Student: Which surface of protein sidekick-1-like, from Amniota, does this nanobody cover?

Target sequence: MTGVTVRGLTPARTYQFRVCAVNHVGKGQYSAETSRLMLPEEPPSAPPKNIVASGRTNQSIMVQWQPPPETEHNGVLRGYILRYRLAGLPGTHQQRNITSPEVSYCLVTELIVWTQYEIQVAAYNGAGLGVFSRAVTEYTLQG

Starting nanobody: QVQLQESGGGLVQPGGSLRLSCAASGTPISILFLGWYRQAPGKERELVASILDEDYIRYAESVEGRFTISRDNVKNTLYLQMNSLKPEDTAMYYCRDEVNSSWGQGTQVTVSS

In silico complex, binder last:
Amino acid sequence: MTGVTVRGLTPARTYQFRVCAVNHVGKGQYSAETSRLMLPEEPPSAPPKNIVASGRTNQSIMVQWQPPPETEHNGVLRGYILRYRLAGLPGTHQQRNITSPEVSYCLVTELIVWTQYEIQVAAYNGAGLGVFSRAVTEYTLQG
Amino acid sequence: QVQLQESGGGLVQPGGSLRLSCAASGTPISILFLGWYRQAPGKERELVASILDEDYIRYAESVEGRFTISRDNVKNTLYLQMNSLKPEDTAMYYCRDEVNSSWGQGTQVTVSS
Repeated sequence: MTGVTVRGLTPARTYQFRVCAVNHVGKGQYSAETSRLMLPEEPPSAPPKNIVASGRTNQSIMVQWQPPPETEHNGVLRGYILRYRLAGLPGTHQQRNITSPEVSYCLVTELIVWTQYEIQVAAYNGAGLGVFSRAVTEYTLQG
Repeated sequence: QVQLQESGGGLVQPGGSLRLSCAASGTPISILFLGWYRQAPGKERELVASILDEDYIRYAESVEGRFTISRDNVKNTLYLQMNSLKPEDTAMYYCRDEVNSSWGQGTQVTVSS
């Protein structure tokens, strides 16, 4: 067999390899190193951290978060997707697109007065949408 | 609630072209994060192309340069223009709402000599 699969590597990182032959006496000399190989990006593997939601008006909720851990970005973050729906009801989420990776907040407007929403946030990079956070819940203010 | 319906599949010769459509209802397509996926017999579904906005469009390496994803906000429809088709492009093609993980019913594309 003249090949091997190397597992456990981190997406969006650059690697080089070399090989040597081994026999019952010991290891031979290593080959020259390969050219550098950058692994493709993969979608972020962790959600944004420390998500806080607070009612801002009777029809809006302010949501703030921190980026996912750097080790889970798996590429260069491009932004976030916030999704929300009425708490306690199954159904399709509505969404807000945060297309600047430097922005870690969103004022969600046009909500129903004094109503509880489930809110989740995910980061995305050039490889796609990452995992959504656990839901946080929050009410809009009373009228 | 978003509902997605694909159309435009068919039989085509190698080197030919097709345009797939995915009509969305229930929500304006302009705010959705959408993708085209395909599944050949005996294989897993794979991403073909996705779009969030004009500044975020991605393609699978195998189709880049040949396929173009786009949308028409007036018709509320997602498109996949497929040019220079090859036999390996034969698959059932699906559109997907990436945020809600909901799928259309699929449309068959067959490329045969």

Tutor: It covers a patch of strands, including target I81, R83, Q95 and Y124, and neighbouring loops around T92 and G126. Numbering runs sequentially along each chain, not by an antibody scheme. Every structure and binding outcome here is computed, and none is measured. Each round is compared with the reference, the best design so far.

Student: What does N100Y in CDR3 do?

Tutor: It is predicted to destabilize the complex severely. Binder N100 lies against target T92 and H93, hydrogen bonding to H93's backbone and side chain. Tyrosine yields no reliable pose, perhaps because its ring cannot reproduce those bonds.

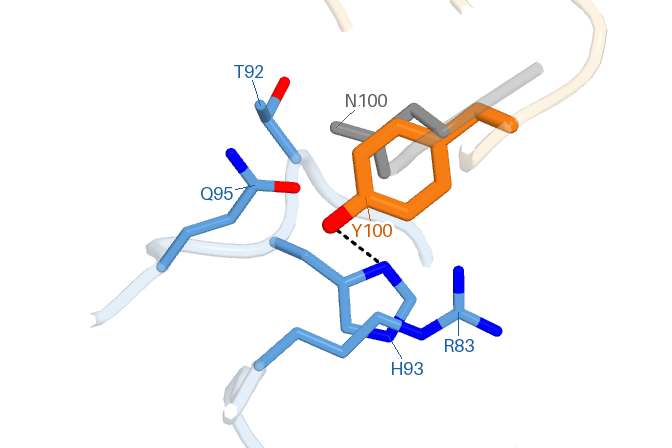
N100Y near target T92 and H93, with the old side chain gray, the new one orange and target residues blue. Dashes in these pictures mark polar contacts in a single prediction; the text follows the consensus of the predictions, so the two can differ.

Student: And I31N in CDR1 with R58K in CDR2?

Tutor: The pair ranks lower. Binder I31's backbone bonds to target Q95 and N97, whereas asparagine rests against R96. Lysine keeps arginine's bond to the target's A127 backbone but drops the one to G126. Contacts shift elsewhere too, so this round cannot separate the swaps.

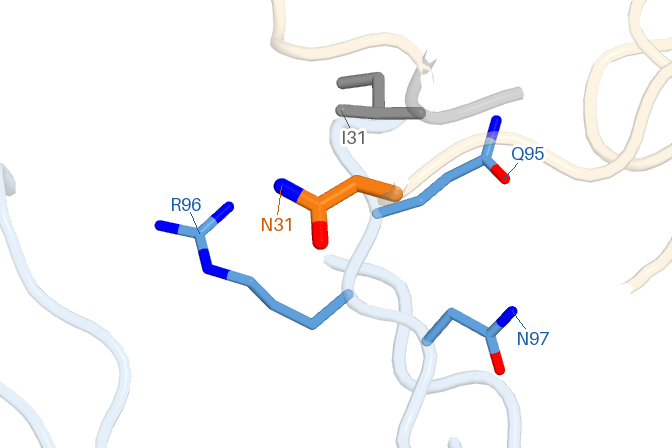
I31N beside target Q95, R96 and N97.

Student: What about Y56I in CDR2?

Tutor: The modelled interaction gets much weaker. Binder Y56 sits against target R78, Y124 and N125, bonding to the backbone of N125 and G128. Isoleucine still reaches R78 and Y124, but its side chain cannot hydrogen bond. Hydrophobic contact alone seems insufficient.

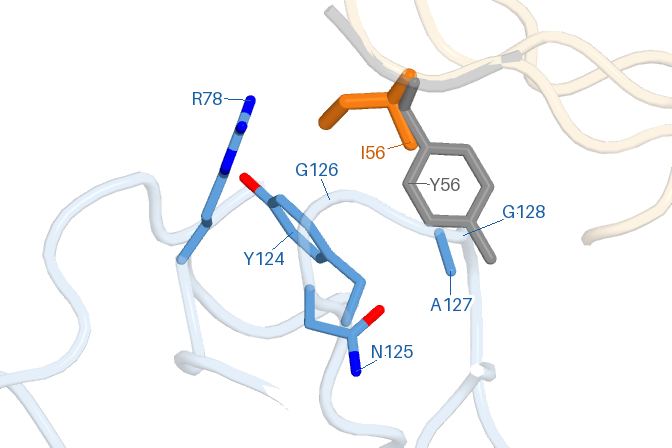
Y56I near target R78, Y124 and N125, with the old binder laid onto the new pose.

Student: How does L52K, also in CDR2, fare?

Tutor: The calculation strongly disfavors it. Binder L52 nestles against target I81 and Y124, and lysine gives no dependable pose. Burying a charge against those hydrophobic side chains is probably costly.

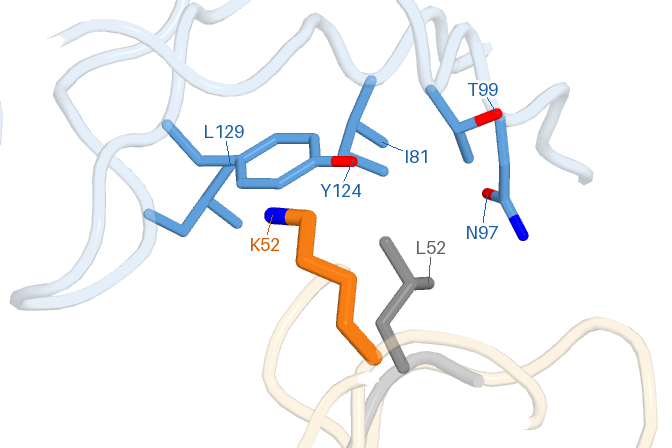
L52K near target I81 and Y124, with the variant laid onto the earlier pose.

Student: Suppose D55N and Y56F come together?

Tutor: That ranks far lower, and the binder cannot be placed confidently. Binder D55 bonds to target R78 through its backbone, and its charge may also suit that arginine. Asparagine removes the charge while phenylalanine removes Y56's hydroxyl. Either loss could matter.

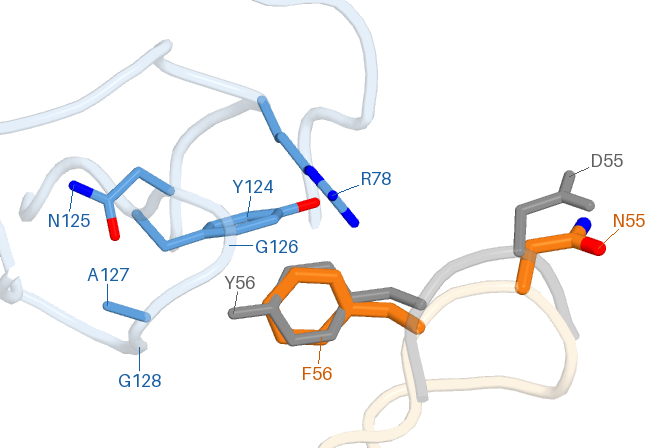
Y56F and D55N near target R78, N125 and G128.

Student: What happens with F33W in CDR1 plus Y56W?

Tutor: Together they are predicted to stabilize the complex, and both enter the reference. Binder F33 touches target I81, while tryptophan also spreads over Y124, G128 and L129. Binder W56 gives up R78 and the G128 bond, but lies on target Y124, G126 and G128 and still bonds to N125's backbone. Glycines leave room for broad rings, which may help, though neither swap can take the credit from this round.

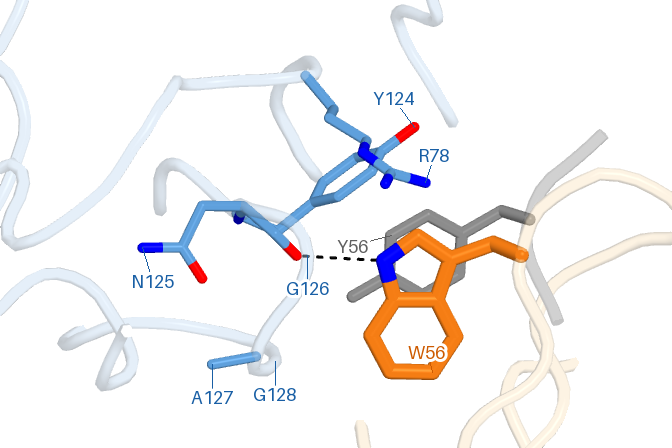
Y56W beside target Y124, N125, G126 and G128.

Student: From there, what about I31S with V99Y in CDR3?

Tutor: The pair is heavily disfavored, with no trustworthy pose. Binder V99 fits among target I81, R83, Q95 and F132, its backbone bonding to R83. Tyrosine may crowd that site, but serine could also disturb binder 31's backbone bond to target Q95.

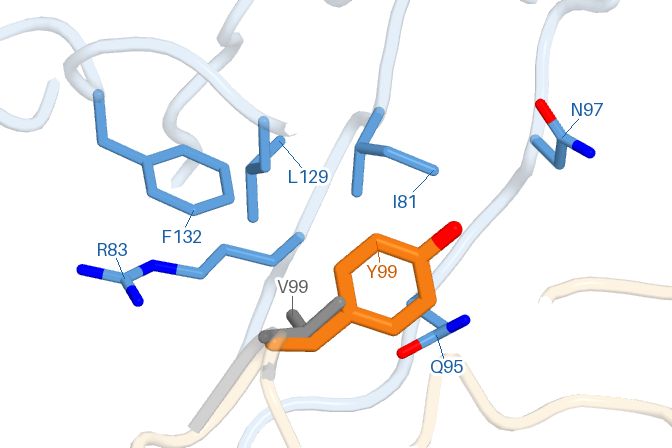
V99Y among target I81, R83, Q95 and F132, with the variant laid onto the earlier pose.

Student: And N100Q?

Tutor: The modelled interaction weakens. Glutamine still rests on target T92 and H93 and bonds to H93's backbone, but loses the bond to its side chain. The extra methylene likely puts the amide out of register.

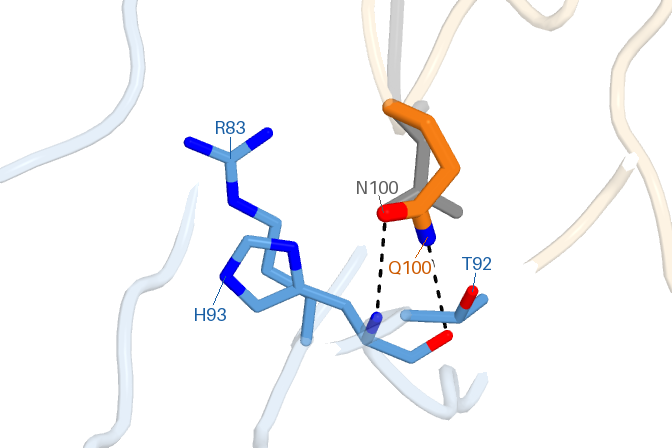
N100Q beside target T92 and H93.

Student: How about W33Y with N100S?

Tutor: They are predicted to destabilize the complex greatly, and no convincing pose emerges. Tyrosine brings a hydroxyl to binder W33's largely nonpolar site, and serine may be too short to reach target H93. Their effects cannot be told apart.

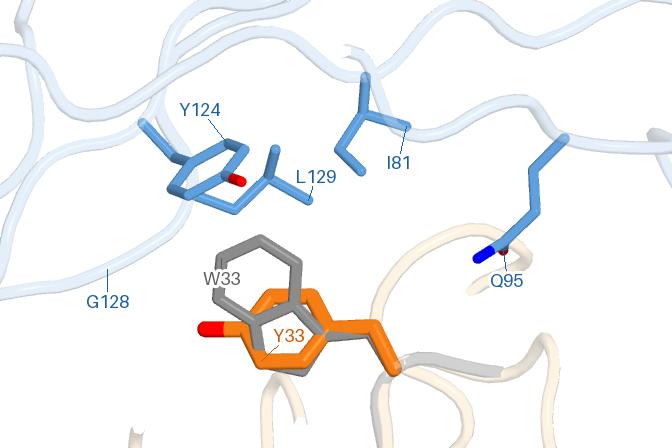
W33Y near target I81, Y124 and L129, with the variant laid onto the earlier pose.

Student: What does L52Y do?

Tutor: It ranks much lower. In this reference, binder L52 touches target N97 and Y124, while tyrosine leaves the pose uncertain. Taken with lysine, this suggests the site prefers a compact, nonpolar side chain.

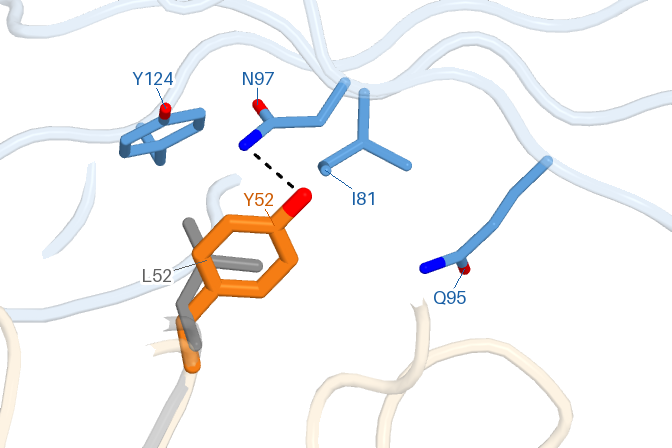
L52Y near target I81, N97 and Y124.

Student: And R58E?

Tutor: The calculation disfavors it by a wide margin. Binder R58 rests on target A127 and bonds to its backbone. Glutamate gives no reliable pose, possibly because backbone carbonyls in that loop repel its negative charge.

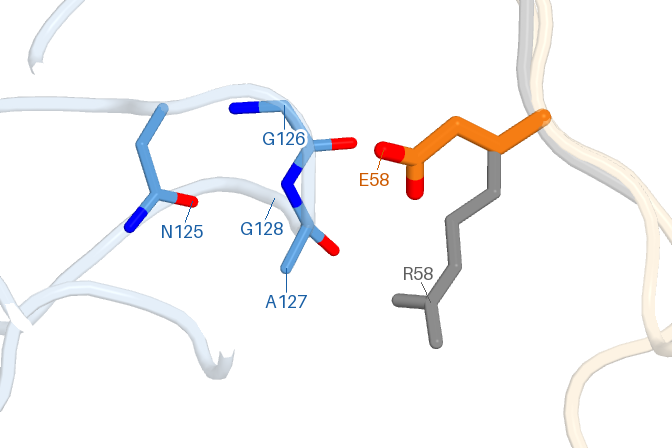
R58E near target G126 and A127, with the variant laid onto the earlier pose.

Student: What if W33F restores the original residue?

Tutor: The ranking hardly moves, so W33 stays. Phenylalanine loses target G128 but covers I81, Y124 and L129. Because this variant differs from the start only by Y56W, that swap probably supplies most of the pair's predicted gain.

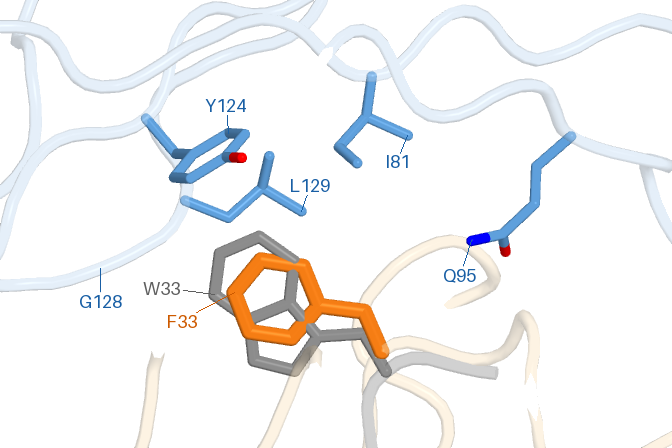
W33F beside target I81, Y124, G128 and L129.

Student: How does R58I compare?

Tutor: The modelled interaction is essentially unchanged, and R58 stays. Isoleucine loses the bond to target A127 and only grazes G126 and A127. Apparently neither that bond nor a positive charge is essential.

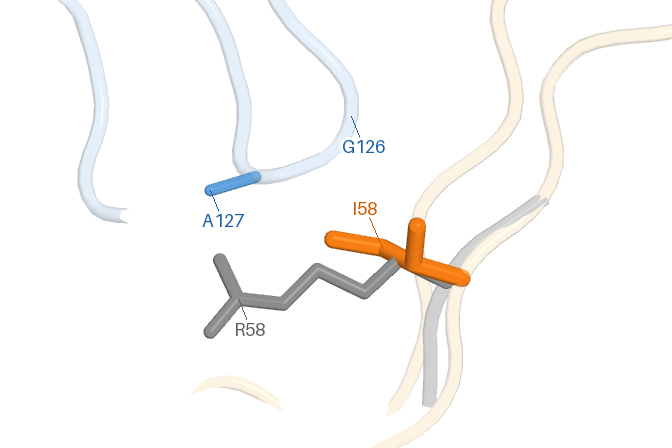
R58I near target G126 and A127.

Student: What about L32S in CDR1?

Tutor: The calculation favors it, and it joins the reference. Leucine and serine both just brush target Q95, so direct contact doesn't explain the result. Elsewhere, binder I31 regains its backbone bond to target N97, and framework V2 touches and bonds to target T92, while binder L52 leaves N97. The smaller residue may let CDR1 settle differently.

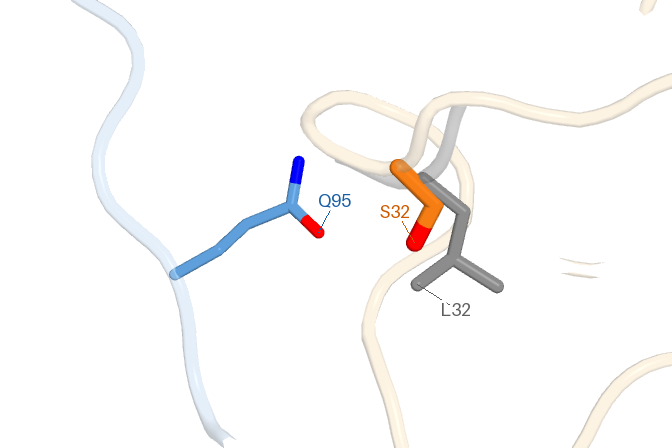
L32S near target Q95.

Student: And R58Q on that background?

Tutor: It ranks lower. Glutamine loses the bond to target A127 and only skims the loop. Binder I31 also loses its bond to target N97, and binder L52 shifts from I81 to N97. Isoleucine has equally sparse contacts at 58 without a penalty, so local contacts don't explain the difference.

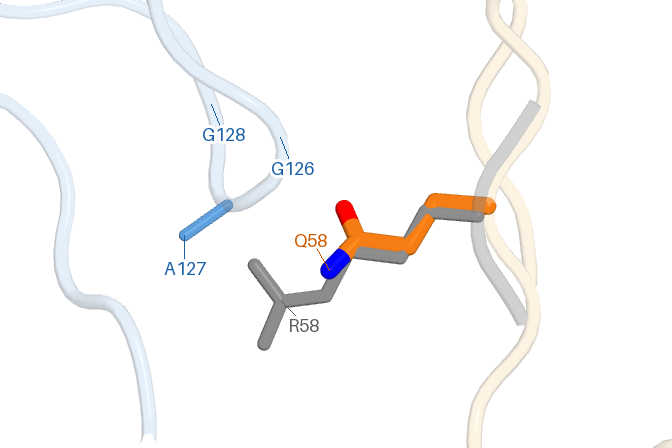
R58Q near target G126, A127 and G128.

Student: What does R58K do alone?

Tutor: It ranks about level, leaving the reference unchanged. Lysine keeps the bond to target A127's backbone, though not arginine's packing there. That points to I31N as the likelier cause of the earlier pair's drop, although the background differs.

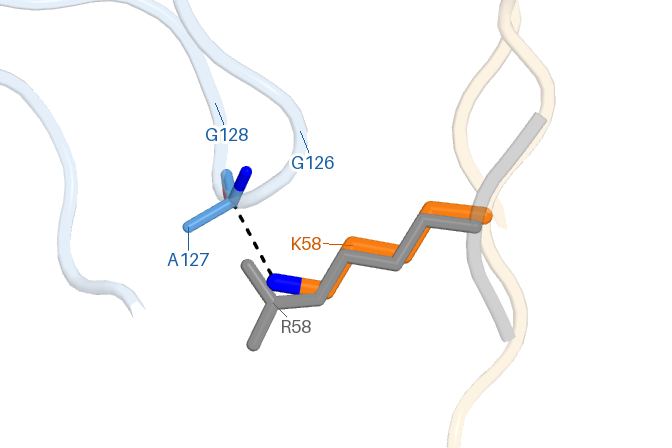
R58K near target G126, A127 and G128.

Student: Which design comes out best overall?

Tutor: The one carrying L32S, F33W and Y56W. It ranks far higher than the start, with a confidently predicted interface.

Final nanobody: QVQLQESGGGLVQPGGSLRLSCAASGTPISISWLGWYRQAPGKERELVASILDEDWIRYAESVEGRFTISRDNVKNTLYLQMNSLKPEDTAMYYCRDEVNSSWGQGTQVTVSS

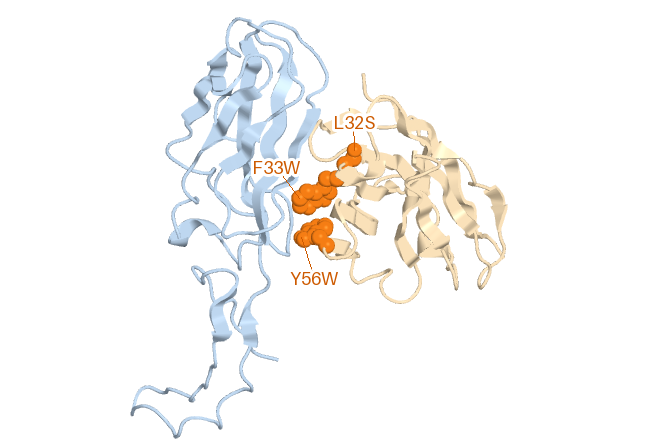
The whole final complex, with the target pale blue, the binder pale orange and side chains that differ from the start as orange spheres.

Student: So what does this target want from a binder?

Tutor: The predictions favor a broad aromatic ring with a hydrogen-bond donor at binder 56, ideally tryptophan, against target Y124 and the N125 to G128 loop. They favor tryptophan or phenylalanine at 33 and leucine at 52, covering target I81 and Y124, and asparagine at 100 to pair with target H93. Serine is preferred over leucine at 32, probably indirectly.

Binder I31, D55 and V99 make backbone bonds to the target's strands and seem worth keeping, though they change only in paired swaps. Position 58 accepts arginine, lysine or isoleucine. The calculations advise against glutamate or glutamine at 58, lysine or tyrosine at 52, isoleucine at 56, and glutamine or tyrosine at 100.